# Talking through a set of designs against a cyanobacterial nucleotidyltransferase domain

The target was a polymerase beta nucleotidyltransferase domain-containing protein from Cyanophyceae, and the binder was an antibody Fv, numbered sequentially along each chain.

Target sequence: MQSYILGARAREKVQLAQLKQRQNQGLEIAKQAAKLLRQEFGATRVILFGSMLKPHIHKNSDIDLAVWNLPKSDYFQAVGKLQGLSEFEIDLIEPDKAPAYIIEAIAQGIEI

Starting binder, heavy and light chains: VH: QVQLVQSGAEVKKPGSSVKVSCKASGYTISDYHMHWVRQAPGQGLEWIGYINPMFDLIEYNQKFKDKATITADESTNTAYMELSSLRSEDTAVYYCARAESAFLYWGQGTLVTVSS VL: DIQMTQSPSTLSASVGDRVTITCSASSSVVFLHWYQQKPGKAPKLLIYTASKLQSGVPARFSGSGSGTEFTLTISSLQPDDFATYYCHQSYYLPLTFGQGTKVEVK

This is the structural model for those sequences.
């Protein structure tokens, strides 16, 4: 009983550390994505929101970005370049077209 | 709980500079962006800019780009705003505020008076 | 820059009155907030995202509106409510505030 419980706690600790490292990697990719959007596409504001900001992410957690002043003609090119940055799934949201629950999530996000 | 404590009031001569501090407690300043807002006597609120220390991101209202310099020191959990080349019209109360979108947590304000 | 225009600039009212303050944005904004400020004090958040009541704020305060037109309502004015009120948009940079509405004793 005791050794089995300690073994389960050790495995859980390793999983949480790996998720934290993945979260830090996701935050770094988000920083690169925001810089790319500003420098190559003229974005005036980028907000990171959603699961990357939660204390506990999942292995499949996406990077959710809201972007301002992205020309509509450039949307698919921007998405393509963002997906080329890493293996993380990046959701690029235009706030003026987002549903209310996404707007609320963006309101609780952070500028990057 | 979250608290922002600013440095005390300053009286400065024209042409000098001042550095206002904003010490955060109850959270780590690199986790959120810190905004600076001013209020001249009898006037409304004006946004100066913000810093997000985690991403080394600093944005200024263009009106204040050549007046204000915003920094943060993560080791002391303190944000700073320096005002340069002070003039009498820079006399105001200066606030720091932590925000996601709305400004929920505010410092108590720092009165900067610029007079001969 | 998004200009935020409040109306009225000054409002005289009595305890028990229903008070309505409007805020008009020069372009559509999604993130609109309301603050109360008393002399010598920092602003206090009342309403965020147009209509959401901040924790600890009395239920007599409410917000409504979208797009370019927003309203702060105090259903029954109390002595503690004599103050200046500001709207604030955080949707576009630079962030901008309305010029303020002073609610004073009639």
């Amino acid at each position: 009983m005791q050794s089995y419980i300690l073994g389960a706690r050790a495995r859980e600790k390793v999983q949480l550390a790996q998720l934290k490292q993945r979260q830090n990697q996701g935050l770094e990719i988000a920083k690169q994505a925001a810089k790319l959007l500003r420098q190559e596409f003229g974005a005036t504001r980028v907000i990171l929101f959603g699961s990357m900001l939660k204390p506990h992410i999942h292995k499949n957690s996406d990077i959710d970005l809201a972007v301002w002043n992205l020309p509509k003609s450039d949307y698919f090119q921007a998405v393509g370049k963002l997906q080329g940055l890493s293996e993380f799934e990046i959701d690029l949201i235009e706030p003026d077209k987002a549903p209310a629950y996404i707007i609320e999530a963006i309101a609780q996000g952070i500028e990057i | 709980q979250v608290q922002l404590v600013q440095s005390g009031a300053e009286v400065k001569k024209p042409g000098s500079s001042v550095k206002v501090s904003c010490k955060a407690s109850g959270y780590t300043i690199s986790d959120y962006h810190m905004h600076w807002v001013r209020q001249a006597p009898g006037q409304g609120l004006e946004w100066i800019g913000y810093i997000n220390p985690m991403f080394d991101l600093i944005e200024y209202n263009q009106k204040f780009k050549d007046k204000a310099t915003i920094t943060a020191d993560e080791s002391t959990n303190t944000a700073y705003m320096e005002l340069s080349s002070l003039r009498s019209e820079d006399t105001a109360v200066y606030y720091c505020a932590r925000a996601e979108s709305a400004f929920l947590y505010w410092g108590q304000g720092t009165l900067v008076t610029v007079s001969s | 820059d998004i200009q935020m225009t409040q109306s009225p600039s000054t409002l005289s009212a009595s305890v028990g009155d229903r008070v309505t303050i409007t805020c008009s944005a020069s372009s559509s904004v999604v993130f609109l907030h309301w603050y109360q400020q008393k002399p010598g004090k920092a602003p206090k958040l009342l309403i965020y995202t147009a209509s959401k009541l901040q924790s600890g704020v009395p239920a007599r305060f409410s917000g409504s509106g979208s797009g370019t037109e927003f309203t702060l309502t105090i259903s029954s004015l109390q002595p503690d409510d004599f103050a200046t009120y500001y709207c604030h948009q955080s949707y576009y940079l630079p962030l901008t505030f309305g010029q303020g509405t002073k609610v004073e004793v009639k």

Everything here, structures and outcomes alike, was computed by a prediction model, and none of it has been tested at the bench.

## Heavy-chain Met54→Phe

The first design changed one residue in the second heavy-chain CDR loop. If Met54→Phe were made, binding of this binder to the target would probably be compromised, so the starting design stayed as the incumbent. Met54 had only brushed the target's Leu27, and the model found no placement for Phe54 that it trusted. Perhaps the bulkier, stiffer ring was hard to fit at the edge of this contact.

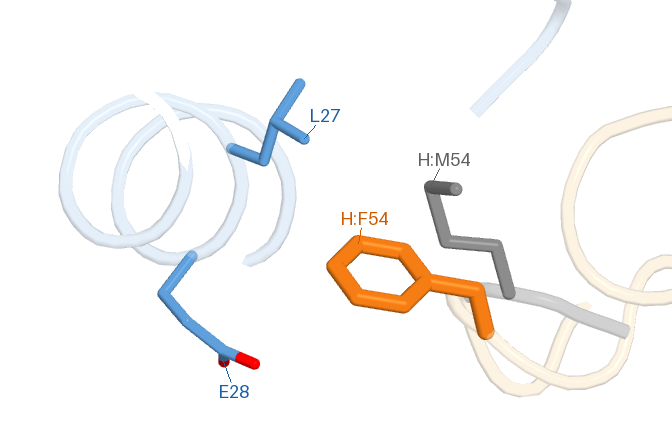
Heavy-chain Met54→Phe near the target's Leu27 and Glu28, with the old side chain in gray, the new one in orange and the target's residues in blue. In every panel, a dashed line is a polar contact in that particular model; the text counts only contacts that most of the models share.

## Light-chain Tyr91→Gln

Next came the third light-chain CDR loop. If I had to sum up the predicted effect of Tyr91→Gln in a word, it'd be "worse", and the incumbent did not change. The Tyr91 side chain had lain against the target's Trp68 and Pro95, while its backbone hydrogen-bonded to Arg45 and Trp68. Gln91 had no reliable modelled position. The likely cost was the aromatic ring, since glutamine is polar and offers much less to a tryptophan and a proline.

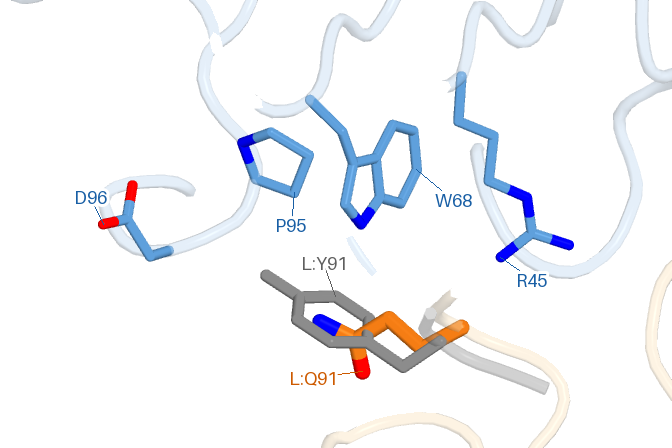
Light-chain Tyr91→Gln, laid onto the earlier design's pose, with the target's Arg45, Trp68, Pro95 and Asp96.

## Light-chain Tyr92→Asn

One residue along sat another tyrosine. Predicted affinity of the binder for the target following Tyr92→Asn, with the incumbent as reference, decreased, and the mutation was dropped. Tyr92 had rested on the target's Trp68, and the model could not place Asn92 with confidence. Asparagine is small and polar, so it probably gave up the ring's contact with Trp68 and had little to put in its place.

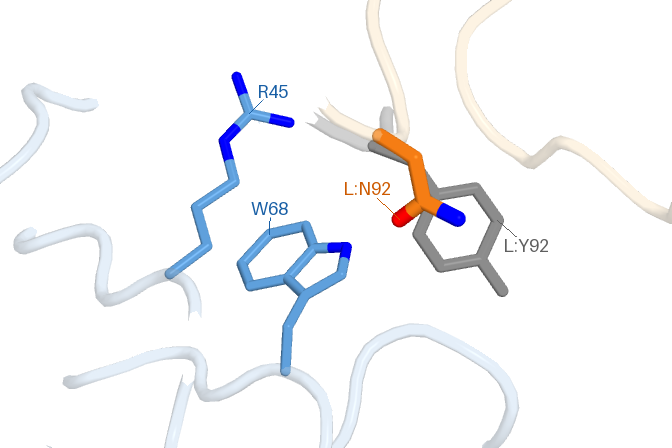
Light-chain Tyr92→Asn beside the target's Arg45 and Trp68.

## Heavy-chain Phe55→Leu

Back in the second heavy-chain CDR loop, this design kept the side chain greasy but removed its ring. If Phe55→Leu were made, predicted binding would probably be compromised, so Phe55 stayed. It had covered a broad patch of the target: Leu27, Lys31, Ile110 and Ile112. Leu55 had no dependable pose. Leucine is also hydrophobic, so the loss may have come from its smaller size and missing aromatic face.

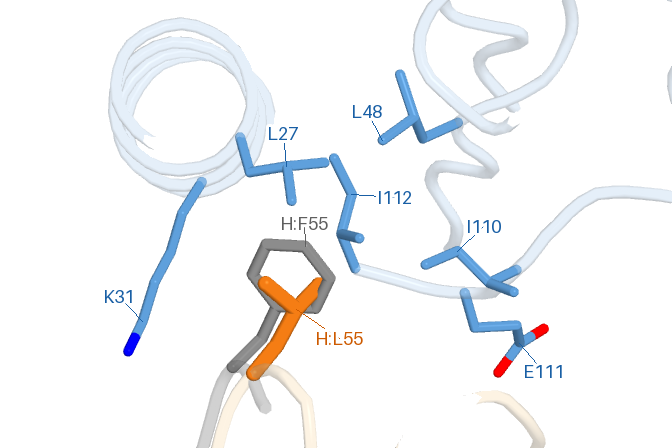
Heavy-chain Phe55→Leu, with the target's Leu27, Lys31, Leu48, Ile110, Glu111 and Ile112.

## Heavy-chain Glu100→Ser + light-chain Val30→Leu

Here two mutations were made together, one in the third heavy-chain CDR loop and one in the first light-chain CDR loop. If I had to sum up the pair's predicted effect in a word, it'd be "better", and this design became the incumbent. Glu100 had packed against the target's Gln108; Ser100 kept that contact and added a hydrogen bond to the same residue. Val30 had touched Ile103, and the longer Leu30 reached Pro95 as well. Both changes looked plausible on size and polarity, but nothing here separated their contributions.

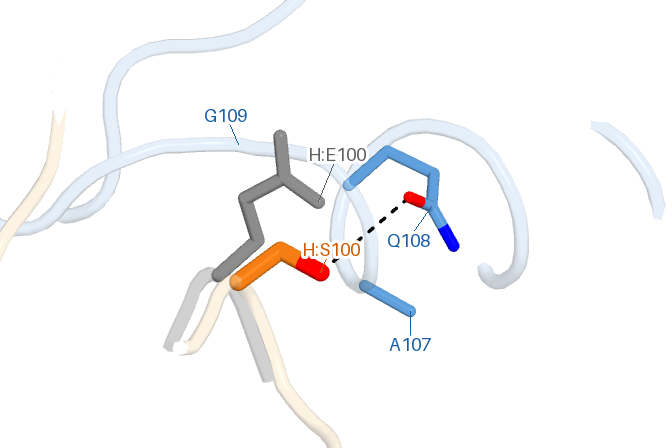
Heavy-chain Glu100→Ser near the target's Ala107, Gln108 and Gly109.

## Light-chain Tyr91→Arg + Leu93→Pro

This design returned to Tyr91 and changed Leu93 in the same loop. Predicted affinity of the binder for the target following the pair, with the incumbent as reference, decreased sharply, and neither mutation was kept. Tyr91 still had its contacts with Trp68 and Pro95 and its backbone hydrogen bonds to Arg45 and Trp68, while Leu93 packed on Arg45. Neither new residue was placed with confidence. Arg91, like Gln91 before it, lacked the aromatic ring, which may be part of the story; how much Pro93 added can't be told.

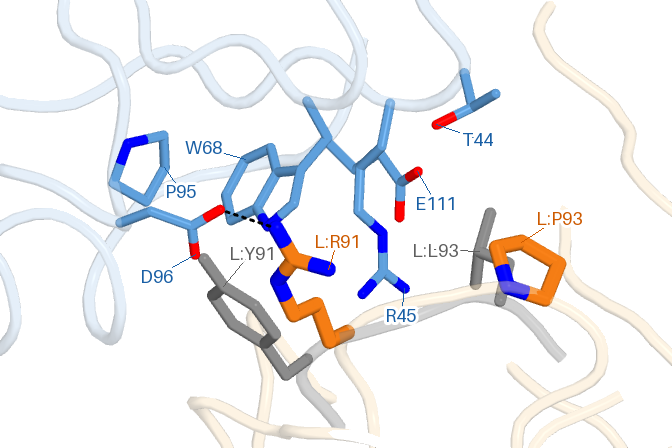
Light-chain Tyr91→Arg and Leu93→Pro, with the target's Thr44, Arg45, Trp68, Pro95, Asp96 and Glu111.

## Light-chain Leu93→Trp

Position 93 was then changed on its own. If Leu93→Trp were made, predicted binding would probably be improved, and the mutation was carried forward. Leu93 had touched only the target's Arg45; Trp93 covered both Arg45 and Glu111. Elsewhere, heavy-chain Tyr50 lost its hydrogen bond to Glu111. The larger aromatic surface probably more than paid for that loss.

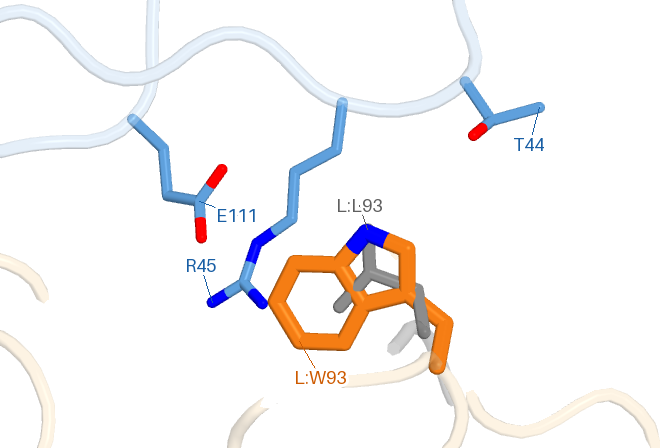
Light-chain Leu93→Trp, with the target's Thr44, Arg45 and Glu111.

## Light-chain Phe31→Val + Tyr92→Trp

Two light-chain aromatics changed at once, in the first and third CDR loops. If I had to sum up the pair's predicted effect in a word, it'd be "worse", and by a wide margin, so the incumbent stood. Phe31 had nestled among the target's Trp68, Ile103, Ile106 and Ala107, and Tyr92 had sat on Trp68. The model trusted no position for either replacement. Valine is far smaller than phenylalanine and may have left that greasy pocket underfilled, but the share owed to Trp92 remained unknown.

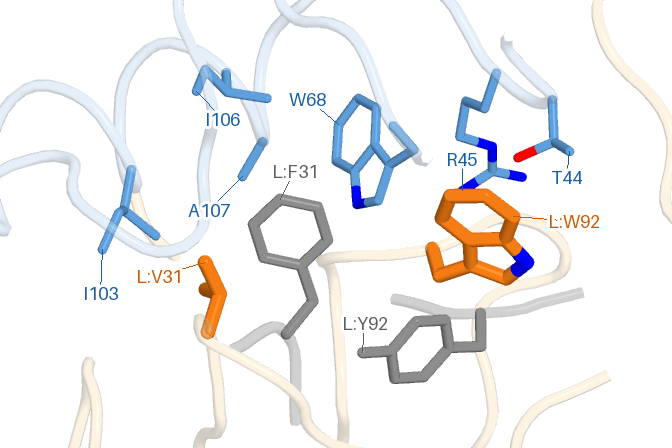
Light-chain Phe31→Val and Tyr92→Trp, with the target's Thr44, Arg45, Trp68, Ile103, Ile106 and Ala107.

## Heavy-chain His33→Trp + light-chain Thr49→Trp

This design put a tryptophan in each chain, in the first heavy-chain CDR loop and the second light-chain one. Predicted affinity of the binder for the target following the pair, with the incumbent as reference, decreased by a large amount, and both mutations were discarded. His33 had packed on Ile110 and Glu111 and its side chain had hydrogen-bonded to the backbone of Glu111; Thr49 had scarcely met Ala107. Neither tryptophan had a confident pose. Crowding by two such large side chains is a reasonable guess, though the pair was never split.

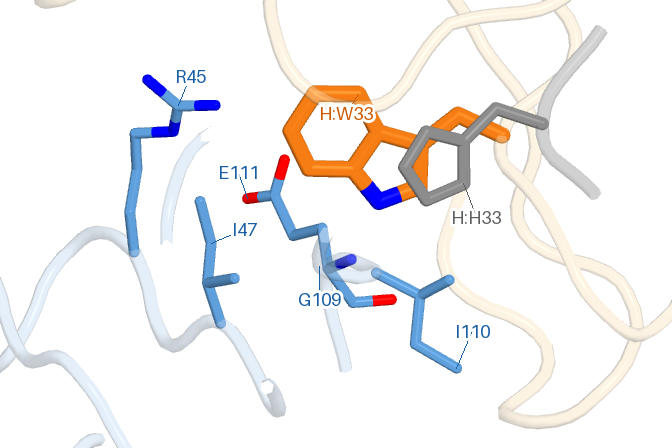
Heavy-chain His33→Trp, with the target's Arg45, Ile47, Gly109, Ile110 and Glu111.

## Heavy-chain Tyr50→Leu

Now for Tyr50, at the second heavy-chain CDR loop, which had already lost its hydrogen bond. If Tyr50→Leu were made, predicted binding would probably be improved, and Leu50 joined the incumbent. Tyrosine and leucine alike packed on the target's Glu111. Around them, Met54 and Phe55 gained contact with Leu27, while light-chain Leu30 let go of Pro95 and Lys52 no longer packed on Glu104. With gains and losses so mixed, the contacts don't clearly explain the improvement; perhaps the smaller side chain let the neighboring loop settle better.

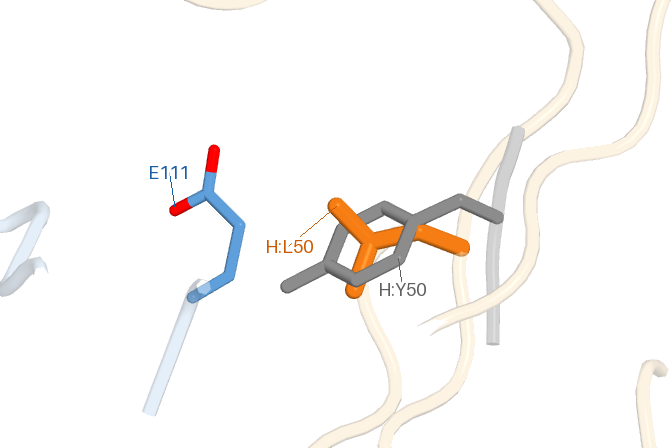
Heavy-chain Tyr50→Leu beside the target's Glu111.

## Heavy-chain Met54→Ala + Phe55→Ser

This design trimmed both neighbors in that same loop. If I had to sum up the pair's predicted effect in a word, it'd be "worse", and Met54 and Phe55 were retained. Met54 had been packing on Leu27; Ala54 lost that but made a backbone hydrogen bond to Lys31. Phe55 had spanned Leu27, Lys31, Ile110 and Ile112, and Ser55 held on to only Lys31 and Ile112. The lost hydrophobic surface probably outweighed the new hydrogen bond.

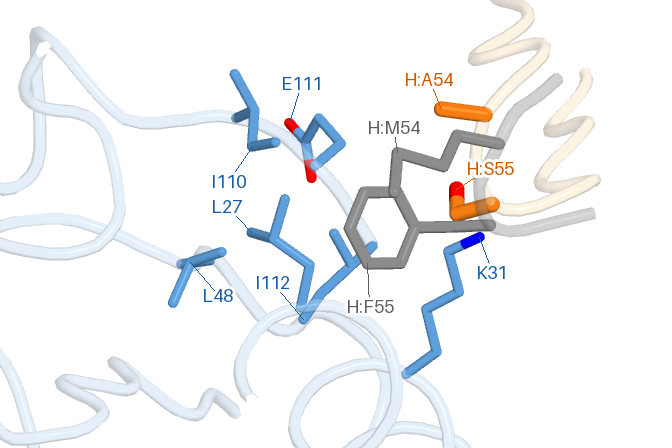
Heavy-chain Met54→Ala and Phe55→Ser, with the target's Leu27, Lys31, Leu48, Ile110, Glu111 and Ile112.

## Light-chain Leu95→Tyr

At the far end of the third light-chain CDR loop, Leu95 had only grazed the target's Arg45. Predicted affinity of the binder for the target following Leu95→Tyr, with the incumbent as reference, decreased, so Leu95 stayed. Yet Tyr95 gained hydrogen bonds to Arg45 and Glu111, Leu30 packed on Pro95 again, and Lys52 on Glu104. On contacts alone this looked like a gain, so they don't explain the result.

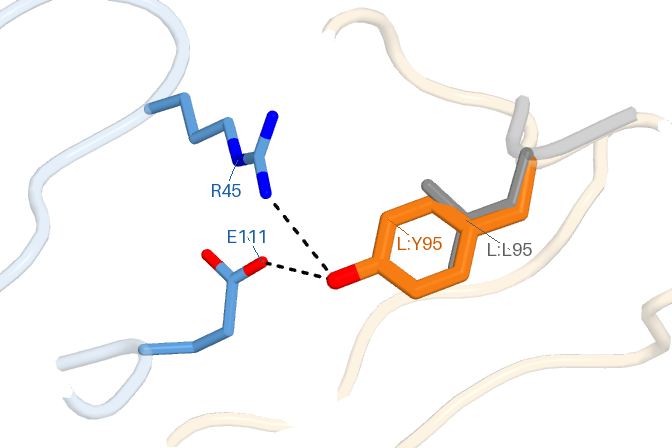
Light-chain Leu95→Tyr, with the target's Arg45 and Glu111.

## Heavy-chain His33→Ala + Ser101→Leu

Two heavy-chain residues changed here, in the first and third CDR loops. If the pair were made, predicted binding would probably be improved, and this design became the new incumbent. His33 gave up its packing on Ile110 and Glu111 and its hydrogen bond to the Glu111 backbone; Ala33 hardly met Glu111. Leu101 kept the backbone-to-backbone hydrogen bond with Ala107 and its packing there, and added Ile106. Elsewhere, Asp56 formed a salt bridge with Lys35, and light-chain Tyr91 lost Pro95. Leucine's greasy contact with Ile106 is the likelier source of the gain, but the two were not tested apart.

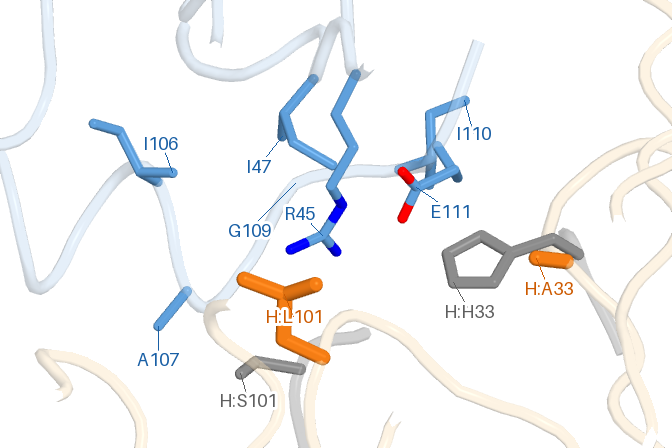
Heavy-chain His33→Ala and Ser101→Leu, with the target's Arg45, Ile47, Ile106, Ala107, Gly109, Ile110 and Glu111.

## Light-chain Leu30→Ala

Leu30, in the first light-chain CDR loop, was cut back. If I had to sum up the predicted effect of Leu30→Ala in a word, it'd be "neutral", and the incumbent kept its leucine. Leu30 had packed on Pro95 and Ile103; Ala30 barely reached Ile103. Tyr91 picked up Pro95 and Tyr92 picked up Trp68, while Leu101 lost its backbone hydrogen bond with Ala107. The neighboring tyrosines may have made up for the smaller side chain.

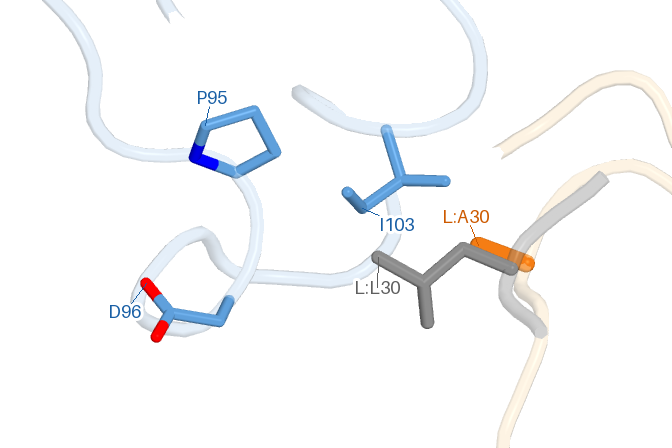
Light-chain Leu30→Ala, with the target's Pro95, Asp96 and Ile103.

## Heavy-chain Ile29→Phe + Ala102→Ile

This design paired a first-loop residue with one in the third heavy-chain CDR loop. Predicted affinity of the binder for the target following the pair, with the incumbent as reference, was maintained, so neither mutation was carried forward. Position 29 had no lasting contact before or after. Ala102 had none either, whereas Ile102 packed on Ala107. Ser100 meanwhile swapped its contacts with Ala107 and Gln108 for Ile110 and the Glu111 backbone, and Asp56 stopped packing on Lys31. The gains and losses may simply have canceled.

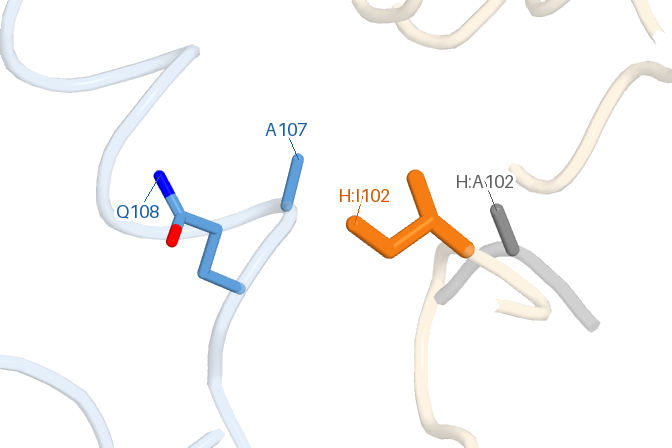
Heavy-chain Ala102→Ile near the target's Ala107 and Gln108.

## The design that came out ahead

The best design was therefore the one that introduced Ala33 and Leu101. It also carried heavy-chain Leu50 and Ser100 and light-chain Leu30 and Trp93, and it was predicted to be far better than the start.

Final binder, heavy and light chains: VH: QVQLVQSGAEVKKPGSSVKVSCKASGYTISDYAMHWVRQAPGQGLEWIGLINPMFDLIEYNQKFKDKATITADESTNTAYMELSSLRSEDTAVYYCARASLAFLYWGQGTLVTVSS VL: DIQMTQSPSTLSASVGDRVTITCSASSSVLFLHWYQQKPGKAPKLLIYTASKLQSGVPARFSGSGSGTEFTLTISSLQPDDFATYYCHQSYYWPLTFGQGTKVEVK

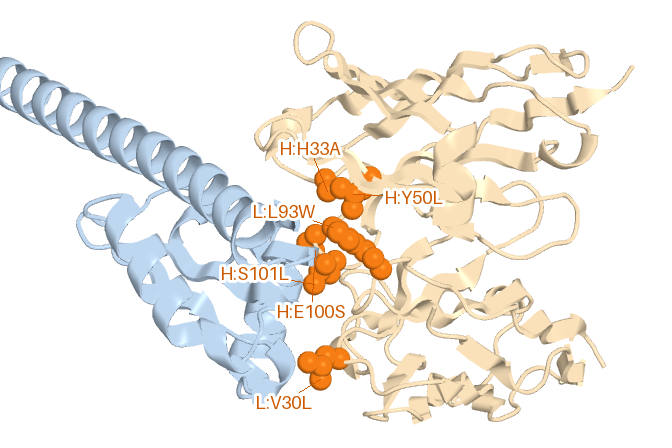
The whole final complex, with the target in pale blue, the binder in pale orange and the side chains that differ from the start as orange spheres.

## What this target wants from a binder

The predictions favored aromatic side chains from the light chain around the target's Arg45 and Trp68. Tyr91 was the clearest case, since neither glutamine nor arginine served there, though arginine came with a second change. Tyr92 did not tolerate asparagine. Position 93 rewarded a broad tryptophan over Arg45 and Glu111. Phe31 seemed to suit its hydrophobic pocket, but its only test was a paired one.

From the heavy chain, they favored Phe55 over Leu27, Lys31, Ile110 and Ile112; leucine fell short alone, as did serine alongside Ala54. Met54 was best left as it was. Leu50 beat tyrosine against Glu111, and Leu101 looked useful against Ile106 and Ala107, although it arrived with Ala33. Position 33 accepted a small residue in that pairing, while tryptophan there failed in a different one. Position 30 of the light chain was forgiving.

Charge mattered too, at least on paper: Asp56 faced Lys31 and Lys35, and light-chain Lys52 faced Glu104. Neither was ever mutated, so keeping them is the cautious choice. What the predictions advise against is trading the central aromatics for small or polar side chains, or judging a mutation by its new hydrogen bonds alone, as Tyr95 showed.